# Mutating a nanobody against a Formosa TonB-dependent receptor

Our target is a TonB-dependent receptor from Formosa, possibly just one domain of it: MSLKLTIFYLLFSFVSIPQEIKISGKVQDQNDLPISYANIILINKQDSSKILGTITNESGYFVIENIQAGTYNLEVSFVGYSSYTSELVIDKVLYLEPVALKEASQEELKVIEVFVDEPNE

Our binder starts as this nanobody, numbered sequentially along the chain: QLQLVESGGGLVQAGGSMRLSCAASGSISGDLMGWHRQAPGKQRELVAAILNGGTYYDDSVKGRFTISRDNTKNTVYLQMNSLKVEDTAVYYCARLEPGTSTELYWGQGTQVTVSS

Here is the predicted structure of the unmutated complex.
């Protein structure tokens, strides 16, 4: 009798365990080949101190864990490619559609060279 | 323990340029690094972030500010061009670790004042 009451009390004490939110995805080129070590940055739109980052593995996959529910900007980049940006509403586990990066245009590459032509001093 | 020291702030006329530096006491290679700012009476906000070669900019500074890093000097930079009075703030450098529980490391800040 008392043991059943104790278990019931303990179960109520642990009902509020926060749900862990995670997202995962794949980054690839326009030929569906994986892009390893692409940079992934996830920024909360209402609280930019909630910023998370990772890179893709050798097979082009990434995972970001411990995400608080909210609206985020996802930014994906790799050298030689145009950056990809998407808005995400994260309220549960998400398995993202593959992100296909487009090669940077010659005009984009020229602009980057002009703005970053000073070496680190 | 990692220490971050910001420098390069000061007074600048609107339309001018300024470069901030953040010197780290140890390696920052592979770390998510960022610049935040706090204007009087406002909340601290992320201005720019960098992870390896990937960058993020707040919409208010996009096209005017450039974040960069030199891992051989353990230093992060913020190049600020076409400065506006509303860019006036204390600027903080920070290190965040991706996807895990992390301690946030903040510098003491450097004041940037843009006069009209």
């Amino acid at each position: 009798m008392s043991l059943k009451l104790t278990i019931f009390y303990l179960l109520f004490s642990f009902v509020s365990i926060p749900q862990e939110i995670k997202i995962s995805g794949k980054v690839q080129d326009q030929n569906d080949l994986p892009i390893s070590y692409a940079n992934i940055i996830l920024i909360n739109k209402q609280d930019s101190s909630k910023i998370l980052g990772t890179i893709t593995n050798e097979s082009g996959y990434f995972v970001i864990e411990n995400i608080q529910a909210g609206t985020y900007n996802l930014e994906v980049s790799f050298v030689g490619y145009s950056s990809y940006t998407s808005e995400l509403v994260i309220d549960k586990v998400l398995y993202l559609e593959p992100v296909a990066l487009k090669e940077a245009s010659q005009e984009e590459l020229k602009v980057i060279e002009v703005f970053v032509d000073e070496p680190n001093e | 323990q990692l220490q971050l020291v910001e420098s390069g702030g000061g007074l600048v006329q609107a339309g001018g340029s300024m470069r901030l530096s953040c010197a780290a006491s140890g390696s920052i290679s592979g770390d998510l690094m960022g610049w935040h700012r706090q204007a009087p009476g406002k909340q601290r906000e992320l201005v720019a972030a960098i992870l390896n070669g990937g960058t993020y900019y707040d919409d208010s500074v996009k096209g005017r500010f450039t974040i960069s890093r030199d891992n051989t000097k353990n230093t992060v930079y913020l190049q600020m061009n076409s400065l506006k009075v509303e860019d006036t703030a204390v600027y903080y450098c920070a290190r965040l670790e991706p996807g895990t529980s992390t301690e946030l490391y903040w510098g003491q800040g450097t004041q940037v004042t843009v006069s009209s």

Every structure here, and every gain, loss or tie, is computed rather than measured.

## Gly54 to Arg

We begin in the binder's CDR2 with Gly54 to Arg, and predicted affinity falls. The glycine only grazes target Asn39, Ile41 and Ser77. With arginine, the nanobody cannot be placed reliably, so we can only suspect that a long, charged side chain suits this spot poorly.

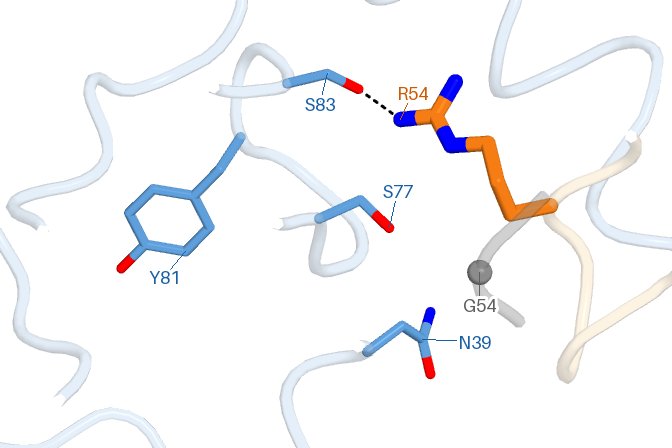
Gly54 to Arg near target Asn39 and Ser77, with the old side chain gray, the new one orange and target residues blue. Each close-up shows one of several predicted models, with close polar atoms joined by dashes; the description keeps to bonds found in a majority of the models.

## Ala49 to Val and Gly54 to Leu

Together, Ala49 to Val and Gly54 to Leu leave predicted affinity about level. Val49 presses against target Ile51, which alanine only brushes, and Leu54 reaches target Asn39, Ile41 and Glu75. Losses elsewhere, including binder Leu46's backbone hydrogen bond to target Ser48, may offset these gains. The starting sequence remains our working design.

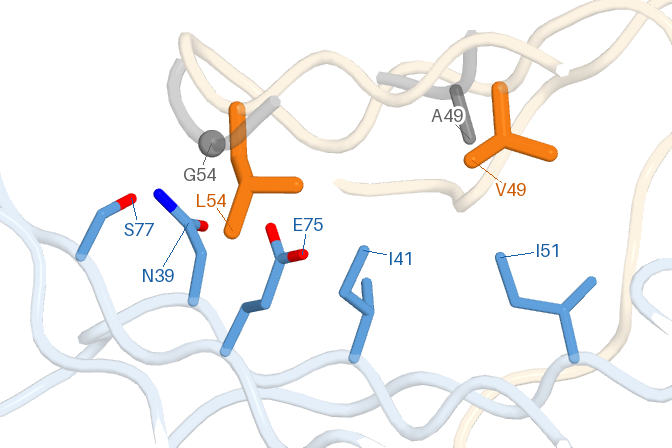
Ala49 to Val and Gly54 to Leu, with target Asn39, Ile41, Ile51 and Glu75.

## Tyr56 to Arg

Changing Tyr56 to Arg weakens the modelled interaction. The tyrosine lies against target Ile43 and Glu75. You might expect arginine to pair with that glutamate, but no dependable complex emerges. Perhaps the ring's contact with the isoleucine matters more.

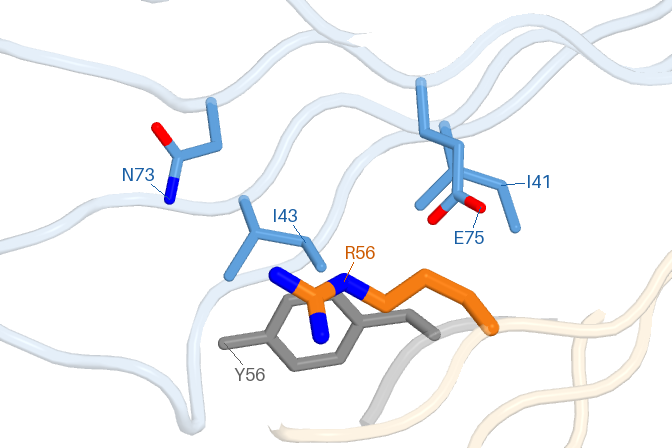
Tyr56 to Arg, with target Ile43 and Glu75.

## Gly53 to His

On the binder, Gly53 to His is predicted to be tolerated, scoring about the same as the working design. Histidine, like glycine, hardly meets target Asn39, so its ring apparently adds little. We keep glycine.

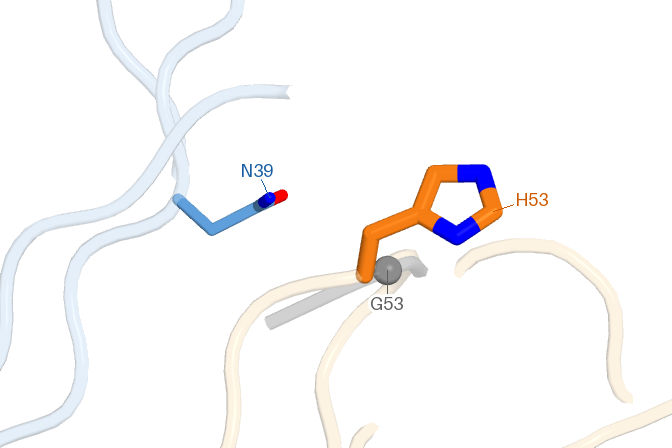
Gly53 to His beside target Asn39.

## Gly53 to Pro and Gly54 to His

The variant combining Gly53 to Pro and Gly54 to His scores below the working design. Both glycines skim target Asn39, and without them the binding geometry is uncertain. Proline could strain the loop, or histidine could crowd it; we cannot separate the two.

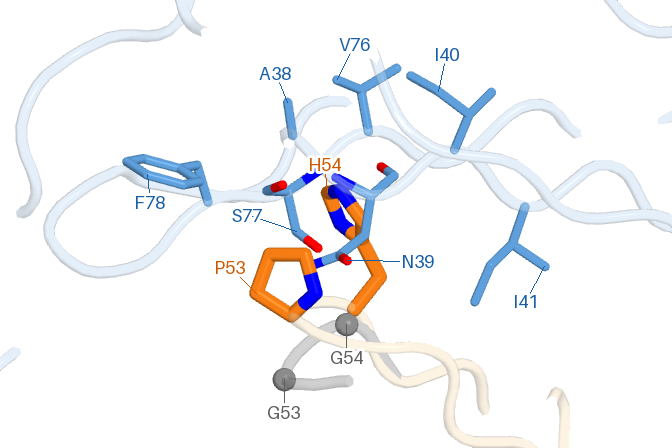
Gly53 to Pro and Gly54 to His, overlaid on the earlier pose near target Asn39, Ile41 and Ser77.

## Leu51 to Ile and Tyr56 to Lys

With Leu51 to Ile and Tyr56 to Lys, predicted affinity drops. Binder Leu51 normally rests on target Ile41, Gly53 and Thr54, but this variant finds no convincing placement. Trading the tyrosine for a positive charge echoes the arginine result, although isoleucine's different branching could also contribute.

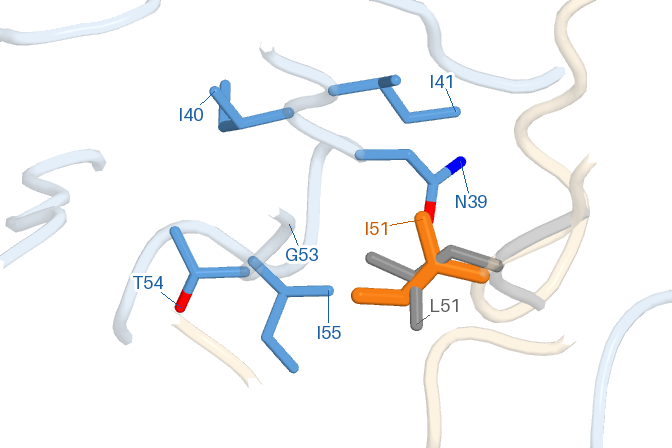
Leu51 to Ile, with target Ile41, Gly53 and Thr54.

## Asn52 to His

Asn52 to His is predicted to be damaging. The binder's asparagine hydrogen-bonds to target Asn39, while the histidine variant gives no trustworthy structure. A compact amide may simply fit this polar partner better than a ring.

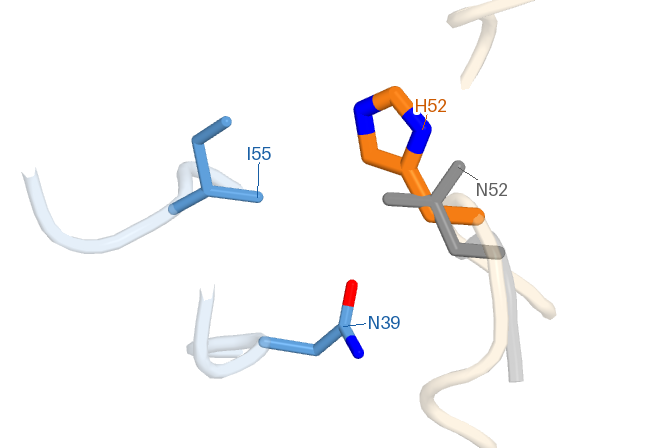
Asn52 to His, with target Asn39 and Ile55.

## Leu32 to Trp

Moving to CDR1, we change Leu32 to Trp, and the modelled interaction gets weaker. Leucine makes a hydrophobic contact with target Ile51. Tryptophan is also hydrophobic but may be too bulky, though the complex is too uncertain to show a clash.

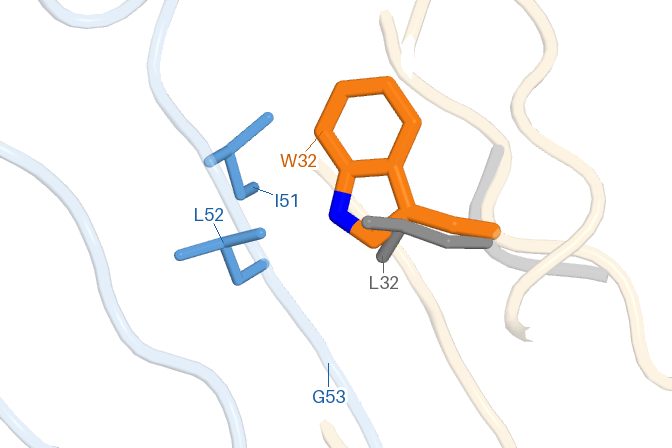
Leu32 to Trp, overlaid on the earlier pose near target Ile51, Leu52 and Gly53.

## Pro98 to Leu

In CDR3, Pro98 to Leu raises predicted affinity. Proline scarcely reaches target Gly53, whereas leucine settles against both Gly53 and Thr54. A glycine leaves the target strand exposed, and leucine plausibly covers that space. Binder Leu51 also gains contact with target Asn39. This becomes the working design.

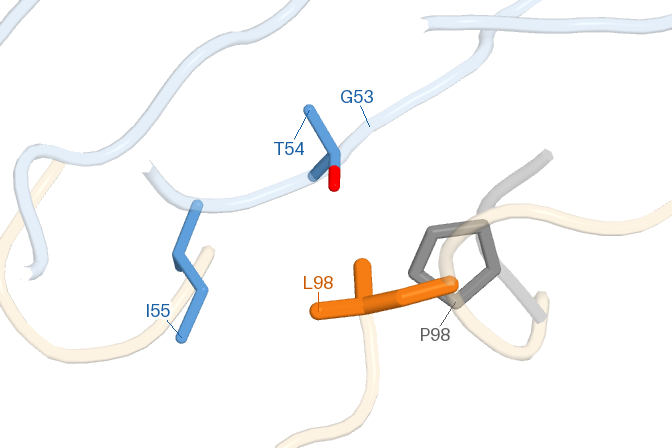
Pro98 to Leu, with target Gly53, Thr54 and Ile55.

## Leu96 to Asn

Next comes Leu96 to Asn, and the modelled interaction gets stronger. Leucine leans on target Ile51 and Leu52; asparagine instead hydrogen-bonds to the backbone of Ile51. Notice that even a hydrophobic target residue offers polar backbone atoms. Binder Leu46 also gains contact with target Ile51, and binder Thr100 bonds to target Asn66, so the benefit may be distributed. We carry Asn96 forward with Leu98.

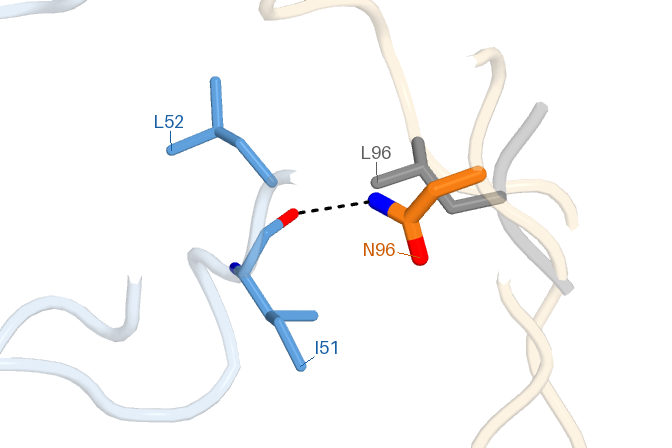
Leu96 to Asn, with target Ile51 and Leu52.

## Leu51 to Arg and Gly99 to Ile

Pair Leu51 to Arg with Gly99 to Ile, and predicted affinity falls sharply. In the working design, Leu51 touches target Asn39 and Ile41, while Gly99 forms backbone-to-backbone hydrogen bonds with target Gly53 and Glu65. The variant has no reliable arrangement. A buried charge or a crowded backbone could be responsible.

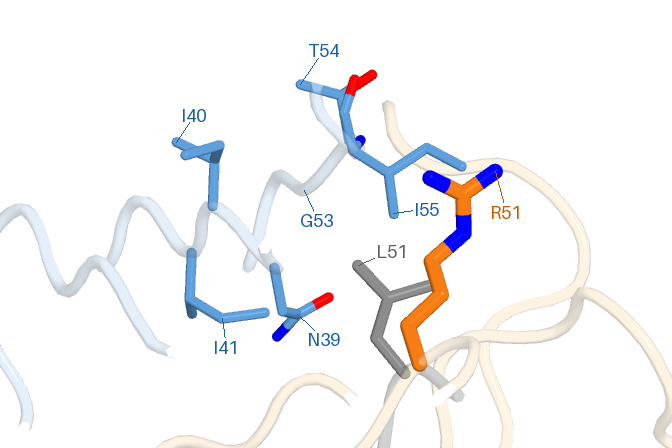
Leu51 to Arg, with target Asn39 and Ile41.

## Leu32 to Ile and Asn52 to His

Leu32 to Ile plus Asn52 to His scores far below the working design. Locally, little looks amiss: Ile32 still meets target Ile51 and Leu52, and His52 bonds to target Asn39. But binder Leu98 loses target Thr54, and binder Gly99 loses its bond to target Glu65. The cost may therefore lie in CDR3.

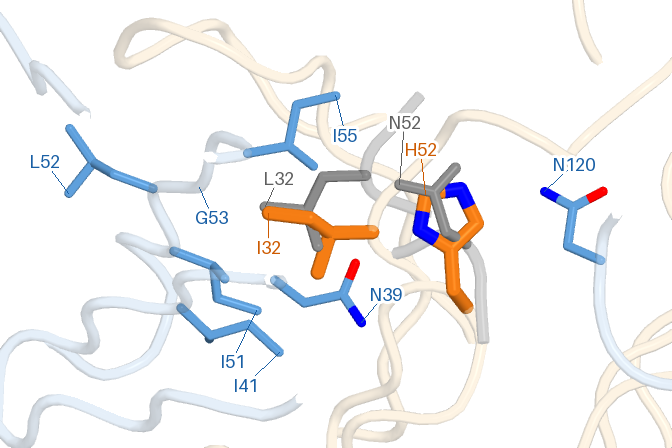
Leu32 to Ile and Asn52 to His, with target Asn39, Ile51 and Leu52.

## Gly54 to Tyr and Gly99 to Ser

When Gly54 to Tyr accompanies Gly99 to Ser, the modelled interaction gets much weaker. Tyrosine adds contacts, including a hydrogen bond to target Glu75. Ser99, however, keeps the backbone bond to target Glu65 but drops the one to target Gly53. Binder Leu98 and Thr100 also lose target Gly53 and Asn66, respectively. Disturbing CDR3 seems to outweigh the additions, though neither mutation is tested alone.

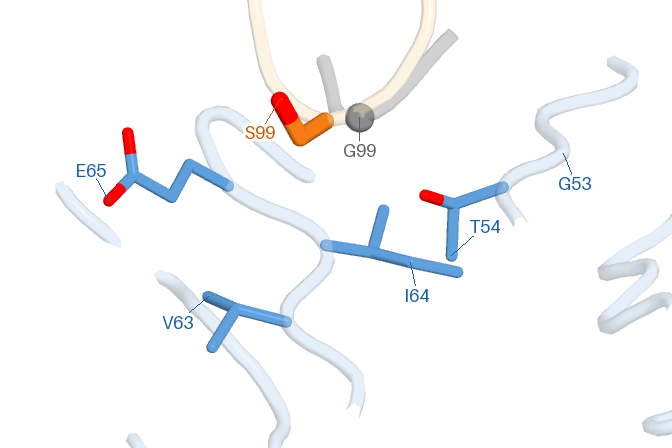
Gly99 to Ser, with target Gly53 and Glu65.

## Tyr56 to Phe

Tyr56 to Phe makes essentially no difference to predicted affinity. Either ring sits against target Ile43. Given the arginine and lysine variants, this suggests that the ring matters and the hydroxyl is dispensable. The working design retains tyrosine.

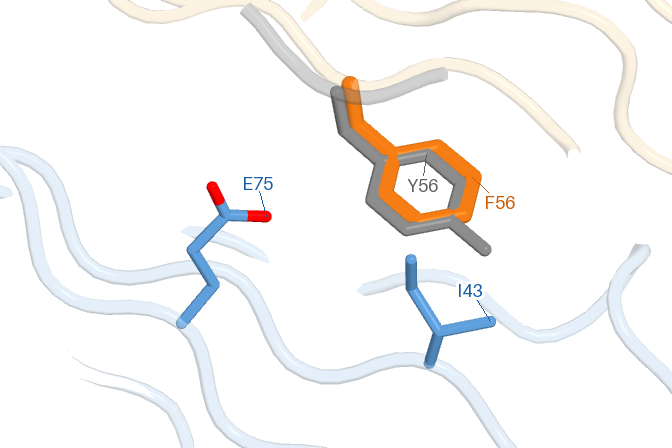
Tyr56 to Phe, with target Ile43 and Glu75.

## Leu32 to Tyr and Glu97 to Met

Combining Leu32 to Tyr with Glu97 to Met is predicted to be severely damaging. Leu32 nestles against target Ile51 and Leu52, while Glu97 only brushes target Gly53. As with tryptophan, no credible complex appears. Bulk at position 32 is a suspect, but methionine may share the blame.

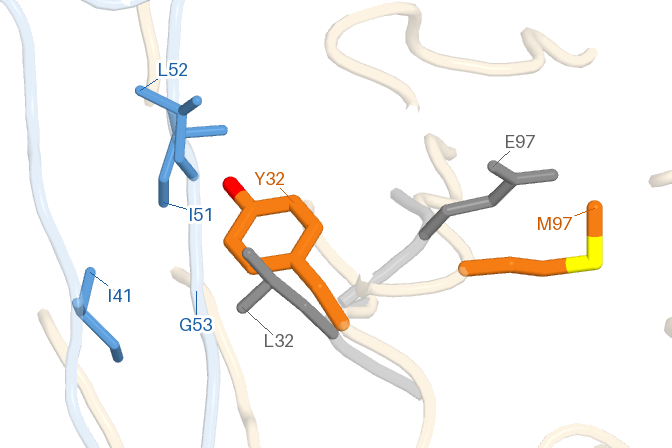
Leu32 to Tyr and Glu97 to Met, overlaid on the earlier pose near target Ile51, Leu52 and Gly53.

## Leu32 to Val and Gly53 to Tyr

With Leu32 to Val and Gly53 to Tyr in the binder, predicted affinity falls steeply. Valine keeps target Ile51 but loses Leu52, and tyrosine hardly engages target Asn39. The nanobody shifts: its Tyr56 gains target Asn73, while its CDR3 loses contacts with target Thr54 and Glu65.

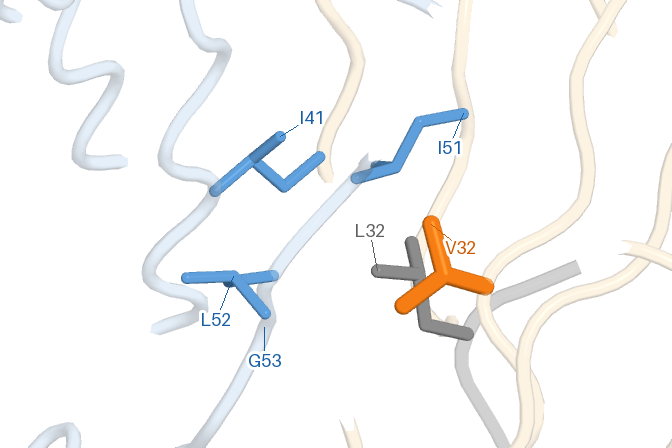
Leu32 to Val in the double variant, with target Ile51, Leu52 and Gly53.

## Leu32 to Val

On its own, Leu32 to Val also scores far below the working design, so the damage does not require Tyr53. Valine touches target Ile51 and Gly53 but misses Leu52, and binder Leu98 again loses target Thr54. Leucine's particular shape may help seat CDR3.

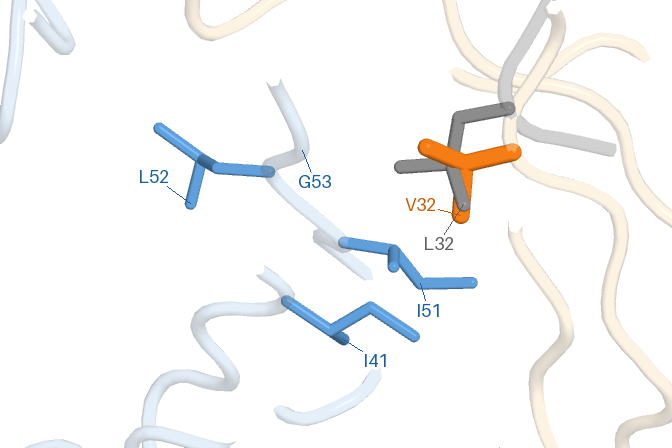
Leu32 to Val alone, with target Ile51, Leu52 and Gly53.

## Gly54 to Ala and Leu104 to Ala

Gly54 to Ala together with Leu104 to Ala is predicted to be advantageous. Ala54 fits against target Asn39, which glycine only grazes. Leu104 has marginal contact with target Ser49 and Ile51, and Ala104 has none that persists. The added methyl group at 54 offers a tempting explanation, but either mutation could supply the gain. We keep both.

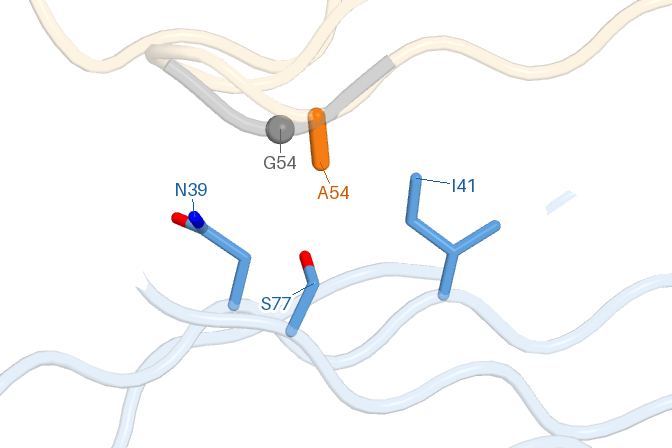
Gly54 to Ala, with target Asn39, Ile41 and Ser77.

## What this target wants from a binder

The best design carries Gly54 to Ala, Leu96 to Asn, Pro98 to Leu and Leu104 to Ala, and its predicted affinity is far above the start's: QLQLVESGGGLVQAGGSMRLSCAASGSISGDLMGWHRQAPGKQRELVAAILNGATYYDDSVKGRFTISRDNTKNTVYLQMNSLKVEDTAVYYCARNELGTSTEAYWGQGTQVTVSS

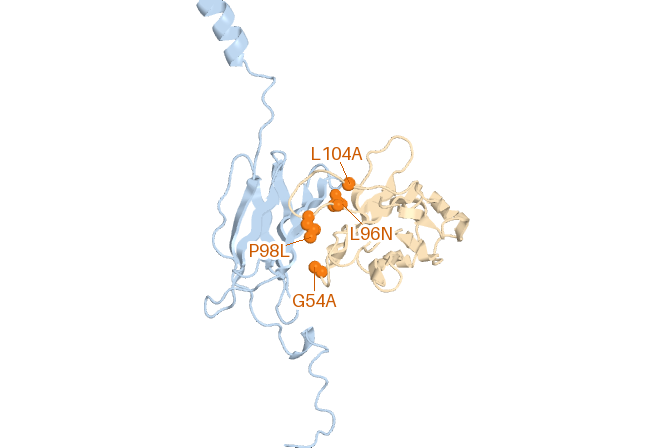
The whole final complex, with the target pale blue, the binder pale orange and mutated side chains as orange spheres.

In this confidently modelled interface, the predictions favor a CDR3 that lies close along the target's backbone. That means leucine at 98 over target Gly53 and Thr54, glycine at 99 bonding to target Gly53 and Glu65, and asparagine rather than leucine at 96. Binder Thr100 and Ser101 add hydrogen bonds around target Glu65 and Asn66.

Elsewhere, they favor Leu32 against target Ile51 and Leu52, Leu51 against target Ile41, and an aromatic ring at 56 against target Ile43. Compact Asn52 and Ala54 meet target Asn39. The framework participates too, with His36, Gln43 and Leu46 contacting the target loop from Asp47 to Ser49.

They argue against replacing binder Leu32, against histidine at 52, and against positive charge at 54 or 56. Replacing Gly99 also looks risky, though that evidence comes only from double mutations. Above all, they disfavor adding contacts at the expense of those CDR3 already makes.